The target is a zinc finger CHC2-type domain-containing protein from Planctomycetales.

Target sequence: MMFSMHNRTSQYIDFEQLRREASMEQVLALVGYKPSTTCGAQWRGPCPIHNATSPGSRSLSINLERNVFQCFSCGAKGNQLDLAAALFGLTVYEAARELCRQLGIDPPTK

Starting minibinder sequence: DEEEEEELLQEIWFDIEFFLWSLSLSDDDDDNEEDEEKEEEFLEELKKFLRMQKKKVDKIKNEEMKRKFKKLLDKAQRKVNKLMAKLKQ

In silico complex, binder last:
């Protein structure tokens, strides 16, 4: 068996699988996100996407069970990879790679 | 077209459901009287969100779905009204 130019090592991240391996809570912990309030799976706090300068802002609503967020001020929404991209200032693909490196996850491949 | 309307309906449904979920947990009686200005700003953000959703719902062509979403919006509006009334006390 010989290797071809499209080798057996993947070059493309399986985002669906990564979303199952890296939780919203892990992303938030990685950057030291400080919510203004918490109640069970709900975290509320400043939105990093419109760069809120108001301490104690609660514009961003985060659901830790569903791994989704929504900002009621700027309308941004998404999963934990979208939030990581915003937090890192990267594209979603670049953020996924960085997230894997920071969390010690082997990038899942498709 | 009908595919675009289905995408609109799914988006509105998700956004209102998430909004209602977020507000249901905020109904705790832990008041924060010291943050009155921040609470007013937050309420204005919620009102903006509801206005945008009402505009989207008005564009729905399917009358049965429009009525269903209007009922959901009324529920969300009542929760916001409770928060506004609590702030005035």
């Amino acid at each position: 068996m010989m290797f071809s130019m499209h080798n057996r090592t993947s070059q493309y991240i399986d985002f669906e699988q990564l979303r199952r391996e890296a939780s919203m809570e892990q992303v938030l912990a990685l950057v030291g996100y400080k919510p203004s309030t918490t109640c069970g799976a709900q975290w509320r706090g400043p939105c990093p996407i419109h760069n809120a300068t108001s301490p104690g802002s609660r514009s961003l609503s985060i659901n830790l069970e569903r791994n989704v967020f929504q900002c009621f001020s700027c309308g941004a929404k998404g999963n934990q990879l979208d939030l990581a991209a915003a937090l890192f200032g990267l594209t979603v693909y670049e953020a996924a790679r960085e997230l894997c490196r920071q969390l010690g996850i082997d990038p899942p491949t498709k | 077209d009908e595919e675009e309307e289905e995408e609109l309906l799914q988006e509105i449904w998700f956004d209102i459901e998430f909004f209602l979920w977020s507000l249901s947990l905020s109904d705790d009686d832990d008041d924060n009287e010291e943050d009155e200005e921040k609470e007013e700003e937050f309420l204005e953000e919620l009102k903006k969100f509801l206005r945008m959703q009402k505009k989207k719902v008005d564009k729905i062509k399917n009358e049965e779905m429009k009525r269903k979403f209007k009922k959901l919006l009324d529920k969300a509006q009542r929760k916001v009204n409770k928060l506004m009334a609590k702030l005035k006390q």

Every structure here is modelled, and every verdict on binding is a prediction drawn from the modelled interface, not a measurement.

The first candidate carries D15S, in helix 1 of the binder. The starting design has no reliable placement on the target, so D15 has no assignable partners. The candidate ranks far better and becomes the running best. S15 hydrogen-bonds to target Q70, with both backbone and side-chain bonding involved. A small, neutral hydroxyl probably fits against this target strand more easily than a carboxylate, which is costly to strip of water.

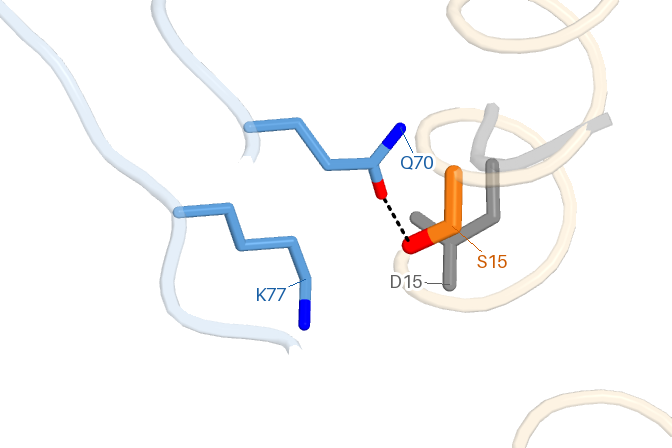
D15S beside target Q70 and K77, with the old side chain in gray, the new one in orange and target residues in blue. These views use one predicted model apiece and draw its polar contacts as dashes; a bond that most other predictions lack is treated as absent in the text.

F18A changes a helix 1 phenylalanine that lies against the target strand residues S61, N63, V68, F69 and Q70. The mutation is predicted to be severely damaging, and F18 stays. With alanine here, the binder no longer settles into a credible position. The ring likely anchors the helix by covering a patch that a methyl group cannot fill.

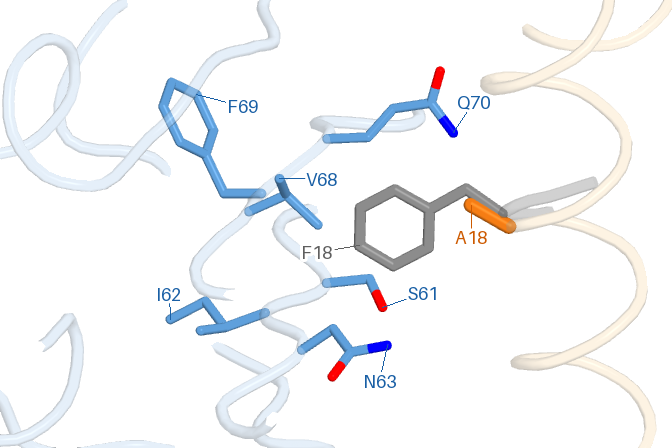
F18A laid onto the earlier design's pose, with target S61, I62, N63, V68, F69 and Q70.

In helix 2, E39 forms a salt bridge with R58 in a target loop, and E39R reverses its charge. This candidate scores far below the running best and is dropped. Its binding geometry is uncertain, but a plausible explanation is that an attraction has become a repulsion between arginines.

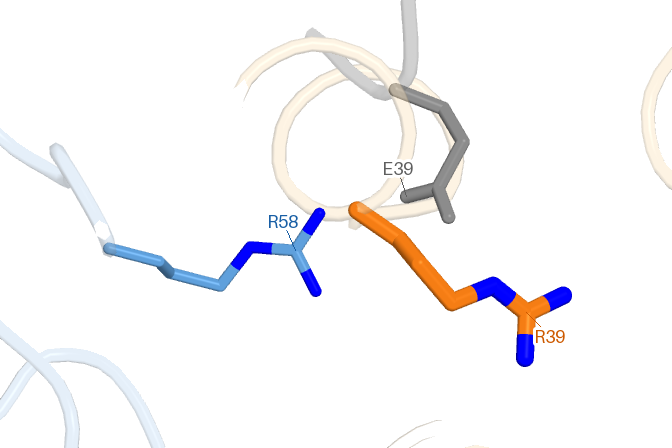
E39R laid onto the earlier design's pose, with target R58.

Next comes F14D, at a helix 1 position where the ring rests on target V68 and K77. The candidate is expected to be a much weaker binder, so the running best is unchanged. No dependable complex emerges. Although aspartate could in principle pair with the lysine, it offers little to the valine, and the lost nonpolar surface probably matters more.

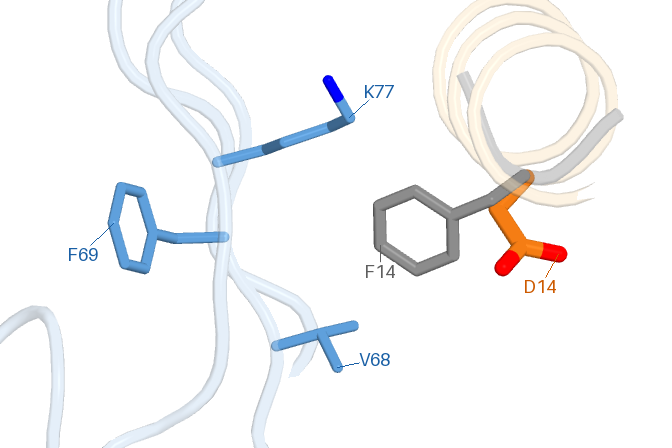
F14D laid onto the earlier design's pose, with target V68, F69 and K77.

F18W puts a larger aromatic group in place of the binder phenylalanine that covers target S61, N63, V68, F69 and Q70. It ranks far worse and is set aside. The placement on the target is again unreliable. Since both a smaller and a larger residue lose heavily, the site seems to need a particular size and shape, and aromatic character alone is not enough.

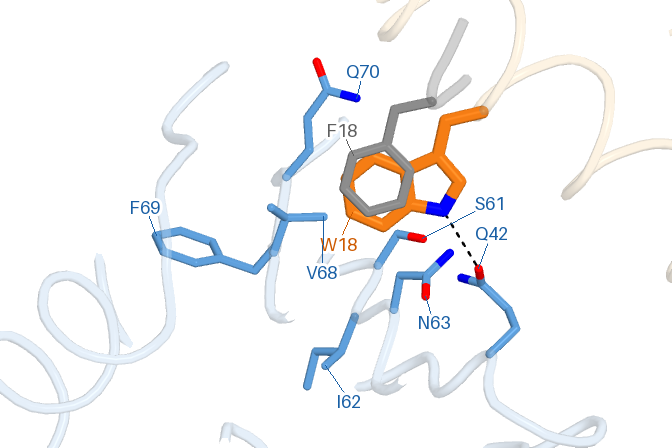
F18W with target Q42, S61, I62, N63, V68, F69 and Q70.

Farther along helix 1, L25 leans on target Q42, and L25A shortens it. The mutation is predicted to be beneficial and joins D15S in the running best. A25 only grazes Q42. Leucine may have been crowding a polar neighbor that gives little hydrophobic return, and alanine suits a helix well, though the contacts alone do not establish the cause.

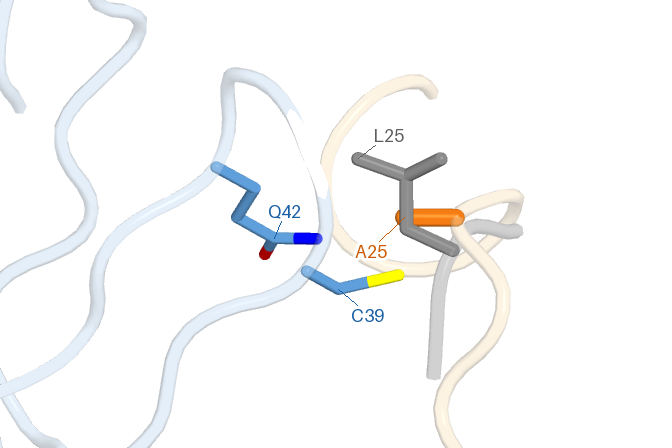
L25A with target C39 and Q42.

W21D replaces a helix 1 tryptophan that spreads over target A41, Q42, I62 and N63. The candidate scores below the running best and is not kept. D21 makes only faint contact with target N63 and R66. Elsewhere, binder S22 trades a backbone hydrogen bond to target Q42 for side-chain bonds to Q42 and R44. Binder E45 moves from target S59 to S73, and binder K38 loses a backbone hydrogen bond to target R58. These rearrangements apparently cannot make up for the broad indole surface.

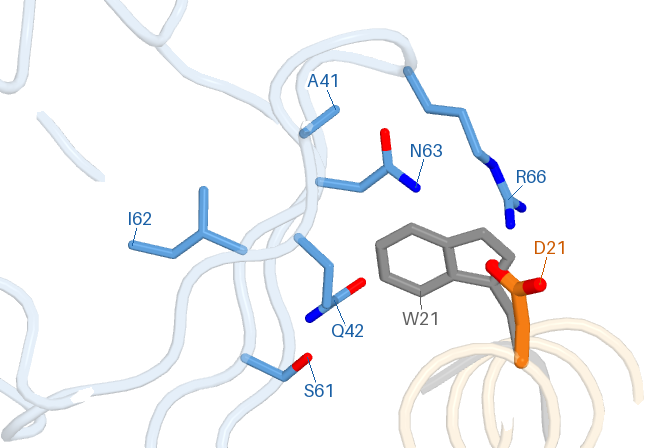
W21D with target A41, Q42, S61, I62, N63 and R66.

With F14L, the binder ring that sits on target V68 and K77 becomes a branched aliphatic side chain. The change is predicted to be strongly deleterious, and F14 is retained. The binder has no trustworthy position on the target. Taken with F14D, this suggests that hydrophobicity is insufficient here, and that the reach or flat face of phenylalanine is what the site uses.

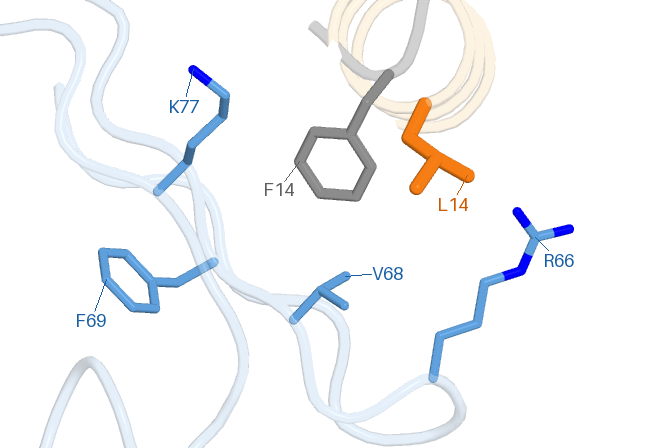
F14L with target R66, V68, F69 and K77.

The next candidate has F19A, at a helix 1 phenylalanine in contact with F72 of a target loop. It ranks better and takes over as the running best. A19 still touches F72, and binder E39 gains a salt bridge with target R44. Meanwhile, binder K38 loses its backbone hydrogen bond to target R58, and binder E45 leaves target S59. A methyl group is evidently enough to keep the F72 contact in the model, and removing the ring may let the helices seat more comfortably around that residue.

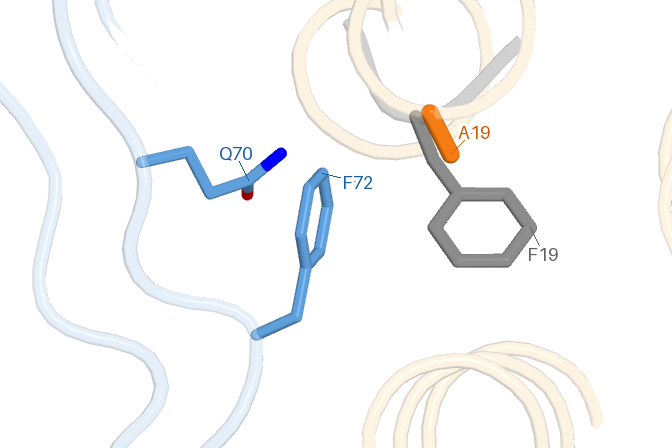
F19A with target Q70 and F72.

D35E lengthens an acidic helix 2 residue that only brushes target R58. The mutation is predicted to be neutral and is not carried forward. E35 does reach R58 and forms a salt bridge. An exposed ion pair may add little when binder E39 already engages the same arginine.

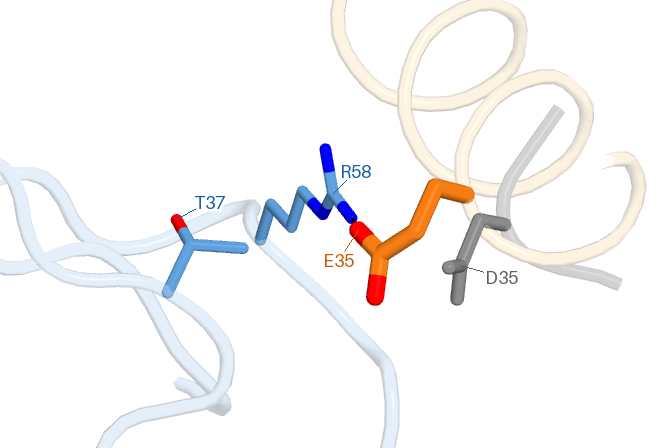
D35E with target T37 and R58.

W21D is now tried on the design that includes F19A, where W21 covers target A41, Q42, I62 and N63 and also has a backbone hydrogen bond to Q42. The candidate is expected to be a weaker binder, so tryptophan stays. D21 merely skims target Q42, N63 and R66. Binder D30 picks up a salt bridge with target R58, while binder S15 loses its backbone hydrogen bond to target Q70. The same outcome in both backgrounds supports the idea that the tryptophan's packing is worth more than the polar contacts that appear without it.

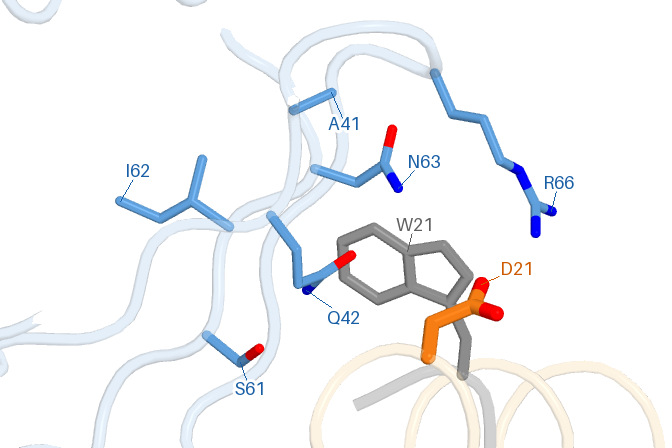
W21D in the F19A background, with target A41, Q42, S61, I62, N63 and R66.

F42A removes a helix 2 ring that lies against target R44, R58 and F72. This candidate scores far below the running best and is discarded. It yields no convincing docked arrangement. Phenylalanine can pack with another aromatic ring and offer its face to arginine side chains, so F42 probably anchors helix 2 in a way that alanine cannot.

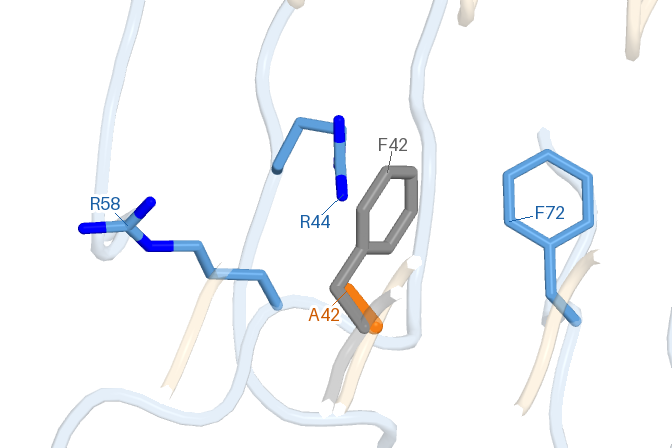
F42A with target R44, R58 and F72.

Back in helix 1, E11 makes a salt bridge with target K77, and E11S removes its charge. The mutation is predicted to be advantageous and enters the running best. S11 holds K77 through backbone and side-chain hydrogen bonding. A short polar residue may allow a closer approach to the lysine than a long, flexible glutamate does. As with D35E, the presence of a salt bridge is a poor guide to the ranking.

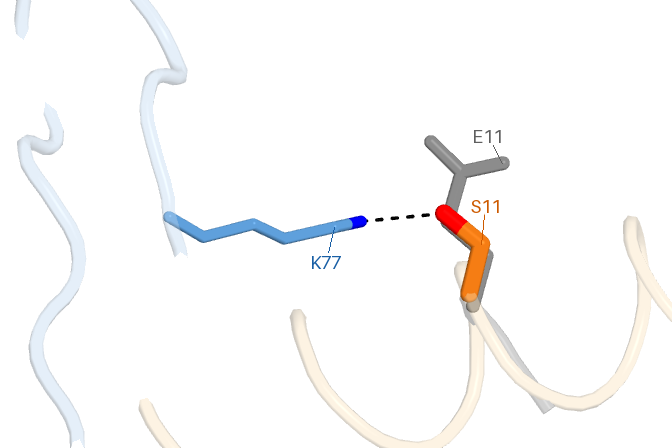
E11S with target K77.

L46V shortens a helix 2 leucine that contacts target F72. The candidate ranks better, and the mutation is carried forward. V46 keeps the F72 contact, binder E45 returns to target S59, and binder F14 loses a contact with target Q70. The result echoes F19A, in that a smaller nonpolar side chain next to F72 may let the binder sit closer, although the contact changes are too mixed to confirm this.

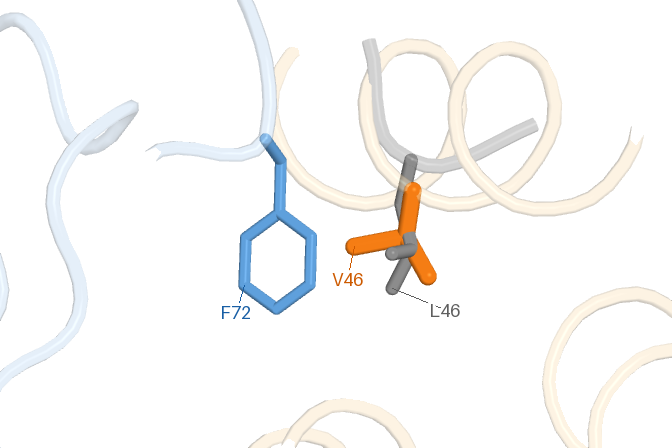
L46V with target F72.

E17Q neutralizes a helix 1 glutamate that has no persistent partner on the target. It scores about level with the running best, which keeps E17. Q17 finds no lasting contact either, so the charge at this position probably has little bearing on the interface.

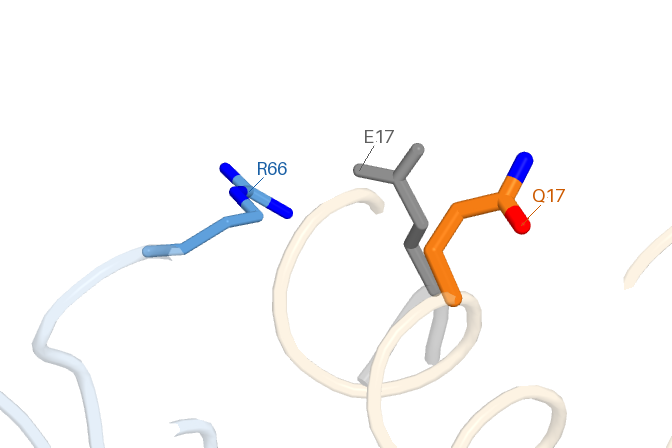
E17Q with target R66.

D29R reverses a charge in the binder loop between helices 1 and 2, where D29 makes no regular contact with the target. The mutation is predicted to be tolerated, with no clear gain, and is left out. R29 hydrogen-bonds to target T37 and rests against it, but also comes close to the positive charges of target R44 and R58. The new contact and the repulsion may roughly cancel.

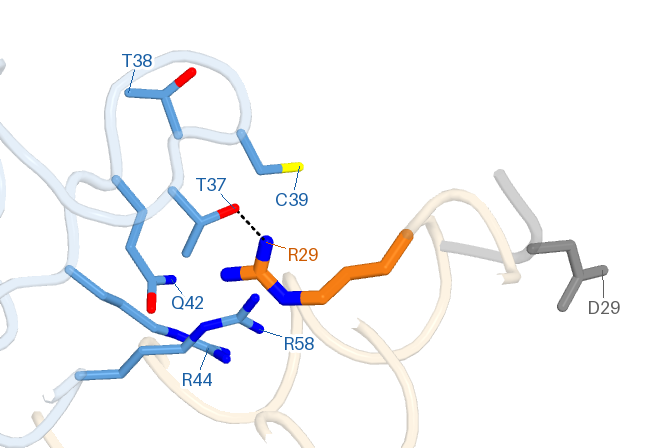
D29R with the old binder laid onto the new pose, showing target T37, T38, C39, Q42, R44 and R58.

The overall best design combines E11S, D15S, F19A, L25A and L46V. It ranks far better than the start, and its interface is predicted with confidence.

Final sequence: DEEEEEELLQSIWFSIEFALWSLSASDDDDDNEEDEEKEEEFLEEVKKFLRMQKKKVDKIKNEEMKRKFKKLLDKAQRKVNKLMAKLKQ

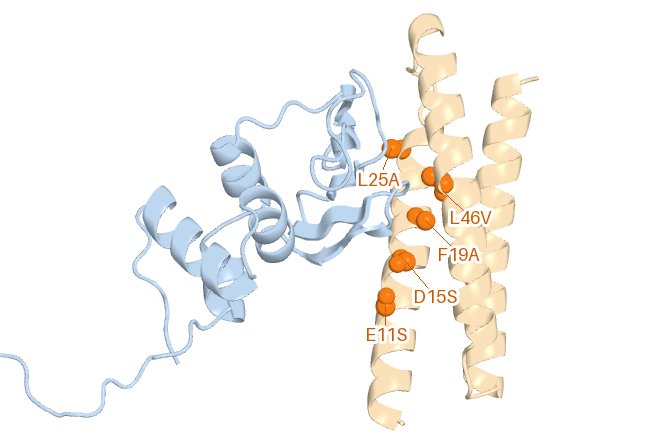
The whole final complex, with the target in pale blue, the binder in pale orange and the side chains that differ from the start as orange spheres.

Against this target, the predictions favor an interface carried by aromatic side chains on two helices. On binder helix 1, F14 covers target V68 and K77, F18 fits the strand surface formed by S61, I62, N63, V68, F69 and Q70, and W21 spans A41, Q42, I62 and N63. On helix 2, F42 meets target R44, R58 and F72. Every replacement tried at these positions ranks worse, and far worse at the phenylalanines, even when the new residue is hydrophobic or aromatic.

Around these anchors, the predictions favor small side chains. Serines at binder positions 11 and 15 hydrogen-bond to target K77 and Q70 and rank above the original acids. Alanine at 19 and valine at 46 suit the space around target F72, and alanine at 25 lies against target C39. Binder S22 and S26 add hydrogen bonds near target R44, and binder F49 rests on target Q70 and F72, though none of these was tested by mutation.

Near target R44 and R58, the predictions favor keeping the acidic binder residue E39, which pairs with both. Lengthening the acid at binder position 35 or changing the charge at 17 or 29 brings no clear predicted benefit. The things to avoid are a positive charge at binder position 39, resizing the aromatic anchors or trading them for acids, aspartate at 15, and extra bulk at 19, 25 and 46.